Tuning an antibody Fv against a DUF1292 protein

The surface this antibody covers is a group of strands rich in aromatic side chains, flanked by a helix and by loops crowded with aspartate and glutamate. It belongs to a DUF1292 domain-containing protein from Bacillaceae. Every structure and every effect on binding described here is a computed prediction, not a measurement.

The target sequence is: MSKPLELDGAKVLVFTKNDTTKLLMVFEEEEGSPREVPITALAIAEYDNDDRFYLFLCDKDWEVQADYLFDSVEESMHFAAKEFGIFEKEWSV

The starting Fv is: VH: QVQLQESGPGLVAPSQSLSITCTVSGFSLRFFEVNWVRQPPGKGLEWLGMISGLDTTGYNSALKSRLSISKDNSKSQVFLKMNSLHTDDTARYYCARLKHRAMAYWGQGTTLTVSS VL: DIVLTQSPASLSASVGETVTITCRASGNIGISLAWYQQKQGKSPQLLVYSASRLADGVPSRFSGSGSGTQYSLKINSLQPEDFGSYYCQHSFNTPFTFGGGTKLEIK

Structure prediction before any mutation:
Amino acid sequence: MSKPLELDGAKVLVFTKNDTTKLLMVFEEEEGSPREVPITALAIAEYDNDDRFYLFLCDKDWEVQADYLFDSVEESMHFAAKEFGIFEKEWSV
Amino acid sequence: QVQLQESGPGLVAPSQSLSITCTVSGFSLRFFEVNWVRQPPGKGLEWLGMISGLDTTGYNSALKSRLSISKDNSKSQVFLKMNSLHTDDTARYYCARLKHRAMAYWGQGTTLTVSS
Amino acid sequence: DIVLTQSPASLSASVGETVTITCRASGNIGISLAWYQQKQGKSPQLLVYSASRLADGVPSRFSGSGSGTQYSLKINSLQPEDFGSYYCQHSFNTPFTFGGGTKLEIK
Repeated sequence: MSKPLELDGAKVLVFTKNDTTKLLMVFEEEEGSPREVPITALAIAEYDNDDRFYLFLCDKDWEVQADYLFDSVEESMHFAAKEFGIFEKEWSV
Repeated sequence: QVQLQESGPGLVAPSQSLSITCTVSGFSLRFFEVNWVRQPPGKGLEWLGMISGLDTTGYNSALKSRLSISKDNSKSQVFLKMNSLHTDDTARYYCARLKHRAMAYWGQGTTLTVSS
Repeated sequence: DIVLTQSPASLSASVGETVTITCRASGNIGISLAWYQQKQGKSPQLLVYSASRLADGVPSRFSGSGSGTQYSLKINSLQPEDFGSYYCQHSFNTPFTFGGGTKLEIK
């Protein structure tokens, strides 16, 4: 399992396994034809000169499909636990 | 497919209020931020404000006393309200969805004319 | 509030030329800068996000660069369909702001 070092230009601080057998959610998106976009991993990342933290919702290829912005890593992890059932043990550095 | 469509009153008198609705499809407002942008005739783009998937809002500093953005996730609608209209509020009003911290999907816009 | 200053305000160029449009931020916005193209009578379209990443479907003759306070959009081998207006926009923090725009005319 390789660590994503950077996502969408932000430094990854912590991340989950990217496991296609454990879907966190599925976005439905149509560009030309209907397609599902499964979310299989989360990451928390920080941009240079920004003291806020992004929770990235990623697909199997670590492409960022959605994000949420929080004032702290703790708030990001709390949201991940509440919305996706992702708890402390599932985060890697 | 991701779509956004603005609908509004078209013509409004000065000092009245504006209410424009952005109806979205192909994505959930629970997860994606929507921004509002306007463009006066012959002029550039002006950011008005946003509402996030978590219901947080941000507003253009010069306009924030007159702006309110809200949404109804179940109806897939975002609402822009602006009070105390002036003739220089005449513009085309757009809603747009963020992806990668940029406005990746835009509505076609709706024109507001503020005139007596 | 971060102010974005675009230059030039207008530009004429021939098909096949390379042009560069610049955007300067009044404060450090890192890579949180996007570029949009707007053709006459149409909605804006995203060209570049995160300063240098091309949006889906954007031709590779477009490229963005920069970080901090200085950014550029470069169009190599200008095509007739490239005429229109170009805007930079930052998403570092609210309020977001747009640059004043650059009108590109093809001659």

Numbering runs sequentially along each chain. Binder residues are marked heavy or light, and unmarked residues are the target's. Each trial mutates the incumbent, the best design so far.

Heavy G26 grazes E28, while light R53 in CDR-L2 forms salt bridges with E6 and D8. How would heavy G26→S / light R53→S fare against the starting design? Likely better, and it becomes the incumbent. Heavy S26 still only grazes E28, and light S53 has no lasting contact. The salt bridges appear dispensable, but the contacts do not explain the gain.

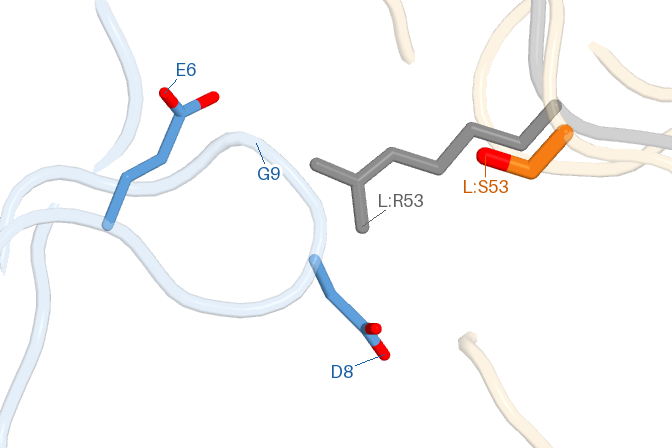
Light R53→S near E6, D8 and G9, with the old side chain gray, the new one orange and target residues blue. Throughout, dashed lines are the polar contacts of just the one model drawn; the text goes by what most predictions agree on, which may be fewer bonds.

Heavy G53 in CDR-H2 brushes Y68, and light I31 in CDR-L1 rests against G9. Does heavy G53→T / light I31→L improve binding? No, predicted binding declines sharply. The variant cannot be placed reliably on the target, so it is unclear whether the added bulk near Y68 or the altered branching near G9 is responsible.

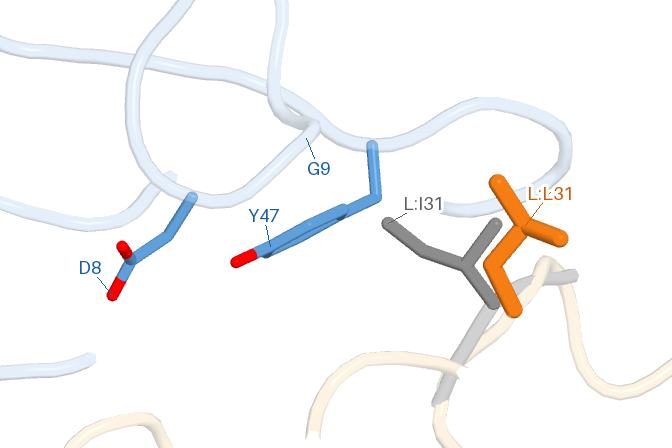
Light I31→L, overlaid on the incumbent's pose, with D8, G9 and Y47.

Heavy F31 in CDR-H1 nestles among M25, F27, Y68 and F84, and heavy R97 in CDR-H3 pairs with E29. Is heavy F31→L / heavy R97→F at least as good as the incumbent? No, it is predicted to fall far short, with no dependable pose. A smaller side chain may underfill the hydrophobic patch, and phenylalanine cannot replace a salt bridge.

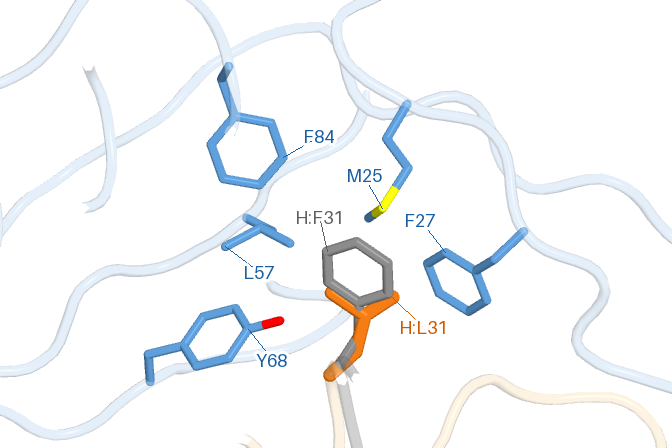
Heavy F31→L among M25, F27, Y68 and F84.

Heavy S26 skims E28, and heavy H100 in CDR-H3 lies against D8 and hydrogen-bonds to it. How would heavy S26→G / heavy H100→R fare? Likely far worse, and its placement is uncertain. The starting design docks with this glycine, so suspicion falls on the arginine, which may be too long despite the acidic surroundings.

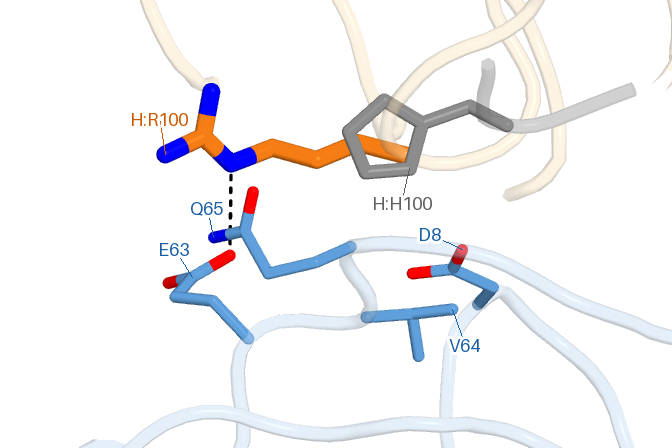
Heavy H100→R beside D8, E63, V64 and Q65.

Heavy R101 in CDR-H3 leans on Y47 and Y54 and hydrogen-bonds to them, while light S50 just reaches D8. Does heavy R101→N / light S50→I bind better? No, computed binding drops steeply, and no clear pose emerges. Asparagine may be too short to reach the tyrosines, or isoleucine may be a poor neighbor for a carboxylate.

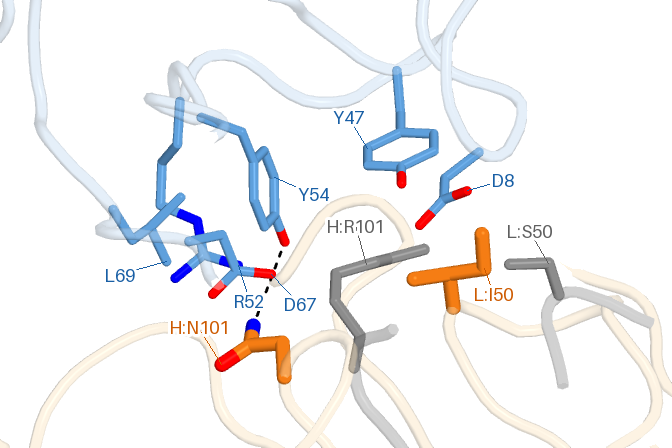
Heavy R101→N / light S50→I with D8, Y47, Y54 and D67.

Heavy R30 makes a backbone hydrogen bond with Y68, and heavy K99 hydrogen-bonds to Q65. Does heavy R30→W / heavy K99→H clear the incumbent's bar? No, the prediction puts it far below, without a trustworthy pose. Tryptophan may crowd CDR-H1, and histidine may lack the reach of lysine.

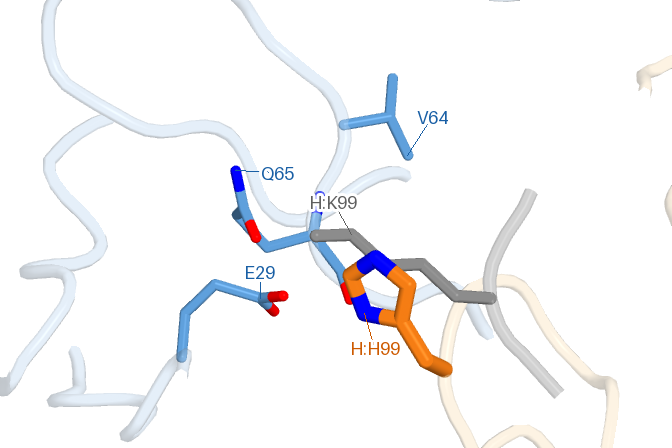
Heavy K99→H near E29, V64 and Q65.

Light F92 in CDR-L3 lies against N49 and D50 and makes a backbone hydrogen bond with R52, as heavy R30 does with Y68. How would heavy R30→K / light F92→H compare? Likely much worse, with no settled position on the target. Lysine keeps the charge, so the smaller, more polar ring is the likelier cause, though this trial cannot separate them.

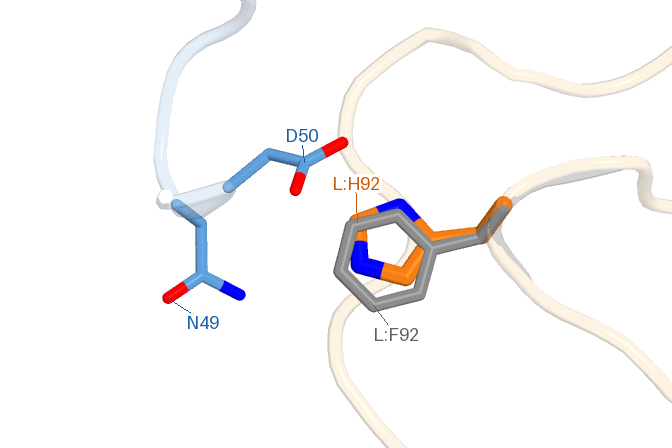
Light F92→H, overlaid on the incumbent's pose, with N49 and D50.

Heavy H100 hydrogen-bonds to D8, and light N28 in CDR-L1 meets N49 through packing and a backbone hydrogen bond. Does heavy H100→D / light N28→E improve binding? No, modelled binding is far poorer and the pose is unresolved. Both mutations bring negative charge toward acidic loops, which makes repulsion a plausible reason.

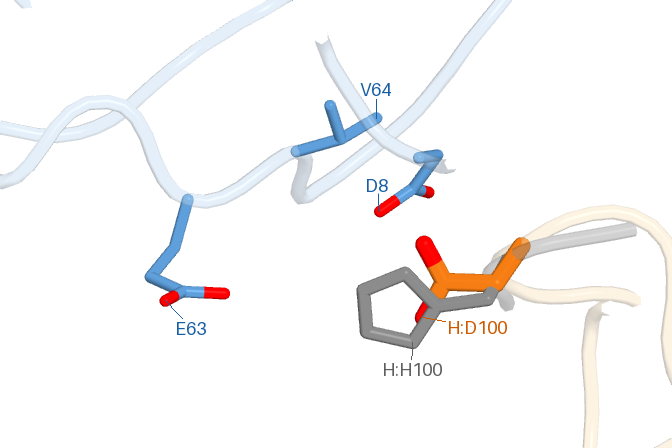
Heavy H100→D, overlaid on the incumbent's pose, with D8, E63 and V64.

Light N93 in CDR-L3 only brushes R52, and heavy R30 has its backbone bond with Y68. Does heavy R30→K / light N93→R measure up to the incumbent? Yes, it is predicted to surpass it, and both mutations are carried forward. Heavy K30 keeps the backbone bond and pairs with E83. Light R93 forms salt bridges with D50 and D51, which probably outweigh its lying against the like-charged R52. Light F92 loses touch with N49. Since lysine is tolerated here, the earlier setback points more firmly to light F92→H.

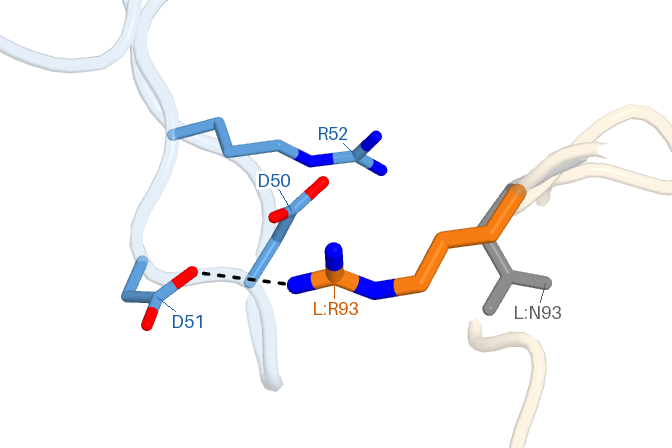
Light N93→R beside D50, D51 and R52.

Light R93 now bridges to D50 and D51, while light F96 has no regular target contact. How would light R93→N / light F96→Y fare? Likely far worse. The asparagine merely grazes R52, and the tyrosine finds no partner. Light F92 regains N49, but heavy K30 loses E83 and heavy R101 its hydrogen bond to Y47. The missing salt bridges are a likely cause, although the tyrosine could act indirectly.

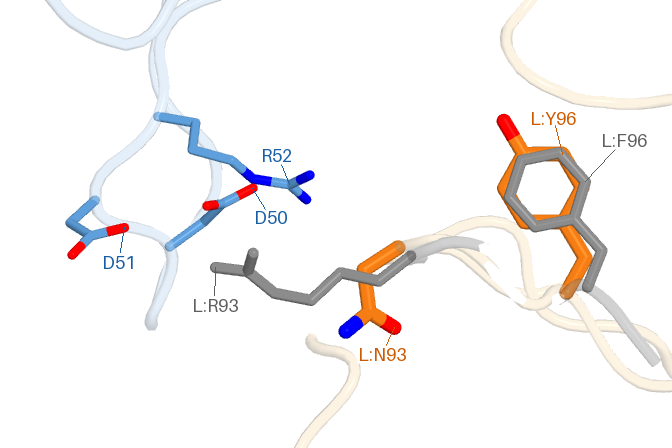
Light R93→N / light F96→Y with D50, D51 and R52.

Heavy S26 skims E28, and heavy K30 engages Y68 and E83. Does restoring the original residues with heavy S26→G / heavy K30→R improve binding? No, predicted binding declines. Both positions keep their contacts, heavy H100 gains a hydrogen bond to the V64 backbone, and light F92 meets N49 again. These contacts leave the decline unexplained.

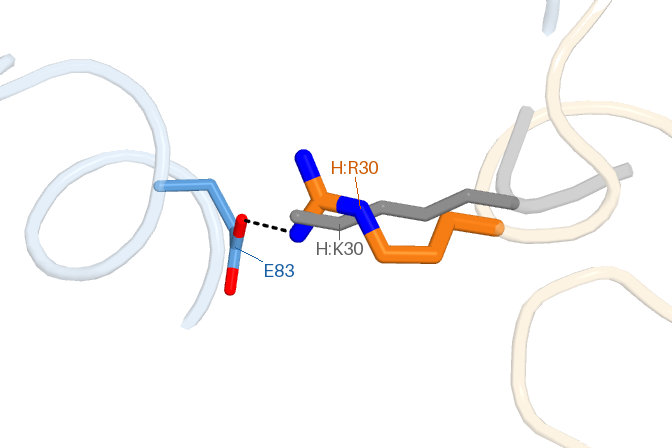
Heavy K30→R beside E83.

Heavy G53 brushes Y68, while heavy H100 hydrogen-bonds to D8 and rests against V64. Can heavy G53→Q / heavy H100→F match the incumbent? No, it is expected to fall well short. The glutamine lies on Y68 and bonds to the D67 backbone, but the phenylalanine hardly reaches D8 or V64. Heavy K30 also loses its bridge to E83, and heavy K99 its bond to Q65. The lost polar contacts probably cost more than the glutamine adds.

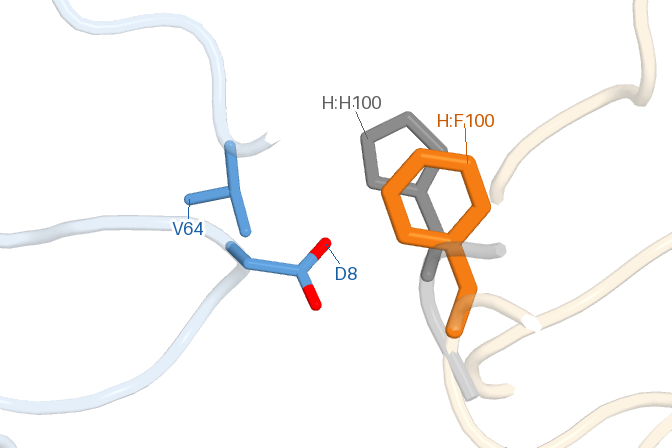
Heavy H100→F near D8 and V64.

Light I31 sits against G9 and Y47, and light R93 pairs with D50 and D51. How would light I31→H / light R93→D do? Likely far worse. The histidine only grazes G9, the aspartate pairs with R52 instead, and the pose shifts. New contacts form with Q65 and D8, but heavy-chain salt bridges to E29 and E83 break. Reversing the charge beside an acidic loop may drive the shift, as may the weaker packing.

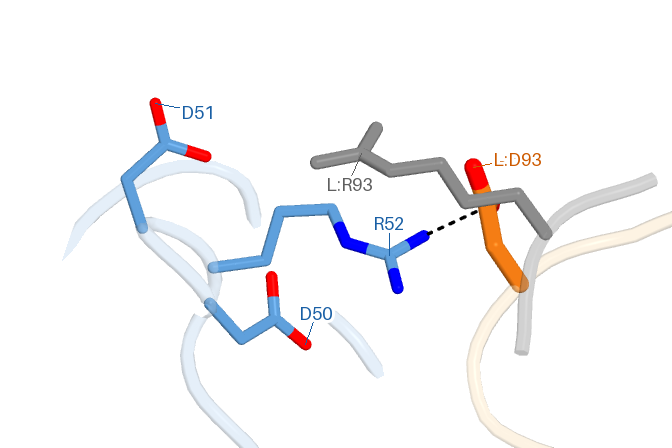
Light R93→D beside D50, D51 and R52.

In CDR-L1, light N28 hydrogen-bonds to N49, and light S32 has no consistent partner. Does light N28→F / light S32→L improve binding? Yes, computed binding improves, making this the incumbent. The phenylalanine lies across D48 and N49, and the leucine covers Y47. Heavy R101 trades Y47 for D67, heavy H100 gains a hydrogen bond to E63, and heavy K99 loses a salt bridge to E29. Burying more surface probably helps, though neither mutation can be credited alone.

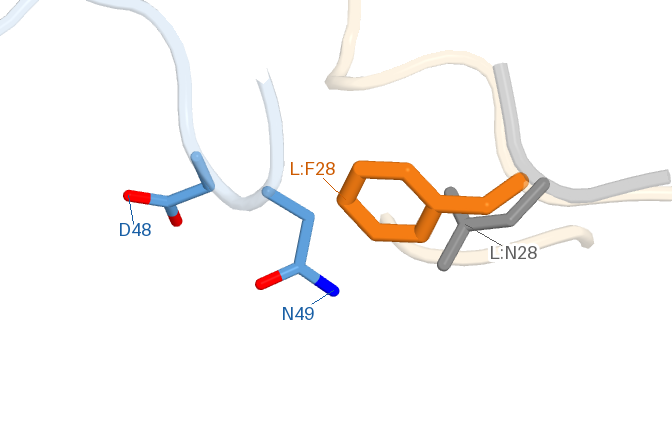
Light N28→F with D48 and N49.

Neither heavy S52 nor heavy T57, both in CDR-H2, stays in contact with the target. Is heavy S52→D / heavy T57→K as good as the incumbent? Yes, it about matches it in the prediction, and the incumbent stays. The new side chains also remain off the target, which may be why little changes, even though heavy R97 loses E29 and heavy K99 its packing against Q65.

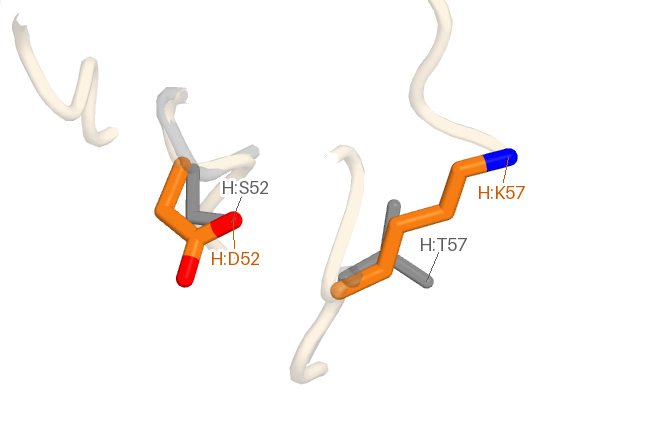
Heavy S52→D / heavy T57→K, with no target residue near enough to draw.

Light F28 covers D48 and N49, while light Y49 in the framework just touches D8. How would light F28→I / light Y49→R fare? Likely worse. The isoleucine reaches only N49. The arginine forms a salt bridge with D8, but heavy H100 loses its hold on E63. The new charge pair seems not to repay those losses.

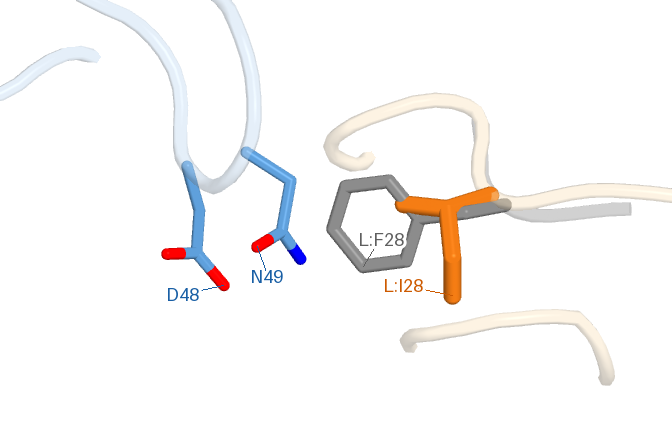
Light F28→I with D48 and N49.

Heavy F32 presses against F27 and A66, and heavy L54 against Y68, F70 and F79. Does heavy F32→L / heavy L54→I bind better? No, modelled binding declines. Heavy L32 keeps only F27, while heavy I54 retains the same partners. Contacts from heavy Q1 to E30, heavy K30 to Y68 and heavy R97 to E29 also lapse. Losing the ring may loosen the seating of CDR-H1, though the isoleucine could contribute.

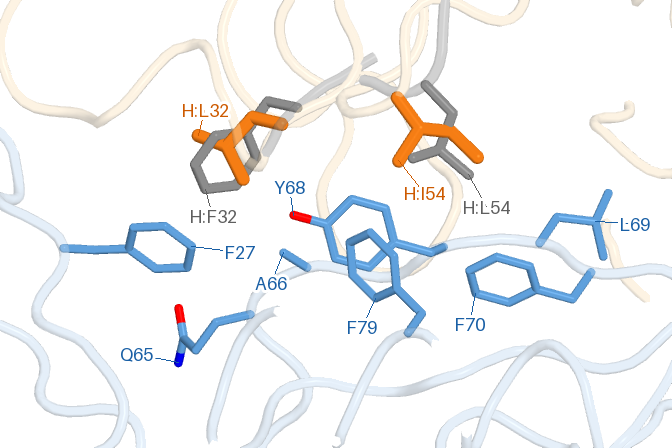
Heavy F32→L / heavy L54→I among F27, A66, Y68, F70 and F79.

The best design overall carries heavy G26→S / heavy R30→K / light N28→F / light S32→L / light R53→S / light N93→R. It is predicted to bind far better than the start, and its interface is modelled with confidence.

Its sequence is: VH: QVQLQESGPGLVAPSQSLSITCTVSSFSLKFFEVNWVRQPPGKGLEWLGMISGLDTTGYNSALKSRLSISKDNSKSQVFLKMNSLHTDDTARYYCARLKHRAMAYWGQGTTLTVSS VL: DIVLTQSPASLSASVGETVTITCRASGFIGILLAWYQQKQGKSPQLLVYSASSLADGVPSRFSGSGSGTQYSLKINSLQPEDFGSYYCQHSFRTPFTFGGGTKLEIK

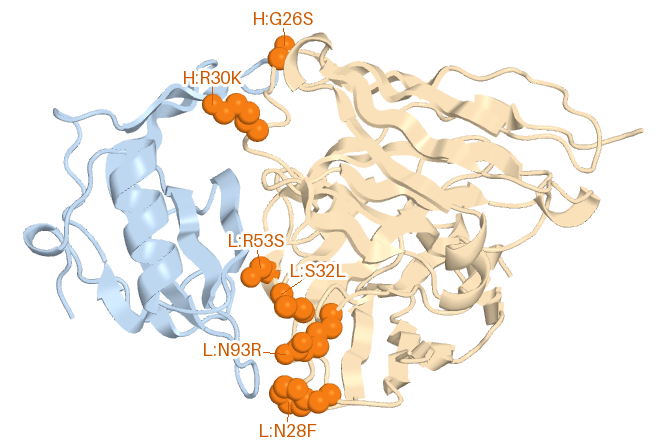
The final complex, with the target pale blue, the binder pale orange and side chains that differ from the start as orange spheres.

What does this target want from a binder? Because the mutations come in pairs, preferences at single positions are inferences. Over the strands and helix, the predictions favor aromatic rings at heavy F31 and heavy F32, against M25, F27, A66 and Y68, with aliphatic heavy L54 beside F70 and F79. Along the loop from Y47 to R52, they favor broad nonpolar cover from light F28, light L32 and light F92, plus the positive light R93 for D50 and D51. Light I31 rests on G9 nearby.

The polar contacts come largely from CDR-H3, which the predictions favor leaving intact: heavy R97 for E29, heavy K99 for Q65, heavy R101 for Y54 and D67, and heavy H100, a compact hydrogen-bonding ring, for D8 and E63. Every variant that replaces this histidine, whether with a basic, acidic or nonpolar residue, is predicted to do far worse. Heavy S26 and heavy K30 are preferred together over the originals.

The predictions argue against shrinking the interface rings, enlarging heavy G53 and pointing acidic side chains at the acidic loops. Yet positive charge is not enough by itself: near D8, the favored design has a small neutral residue at light S53, and neither variant that adds an arginine in that area comes out ahead.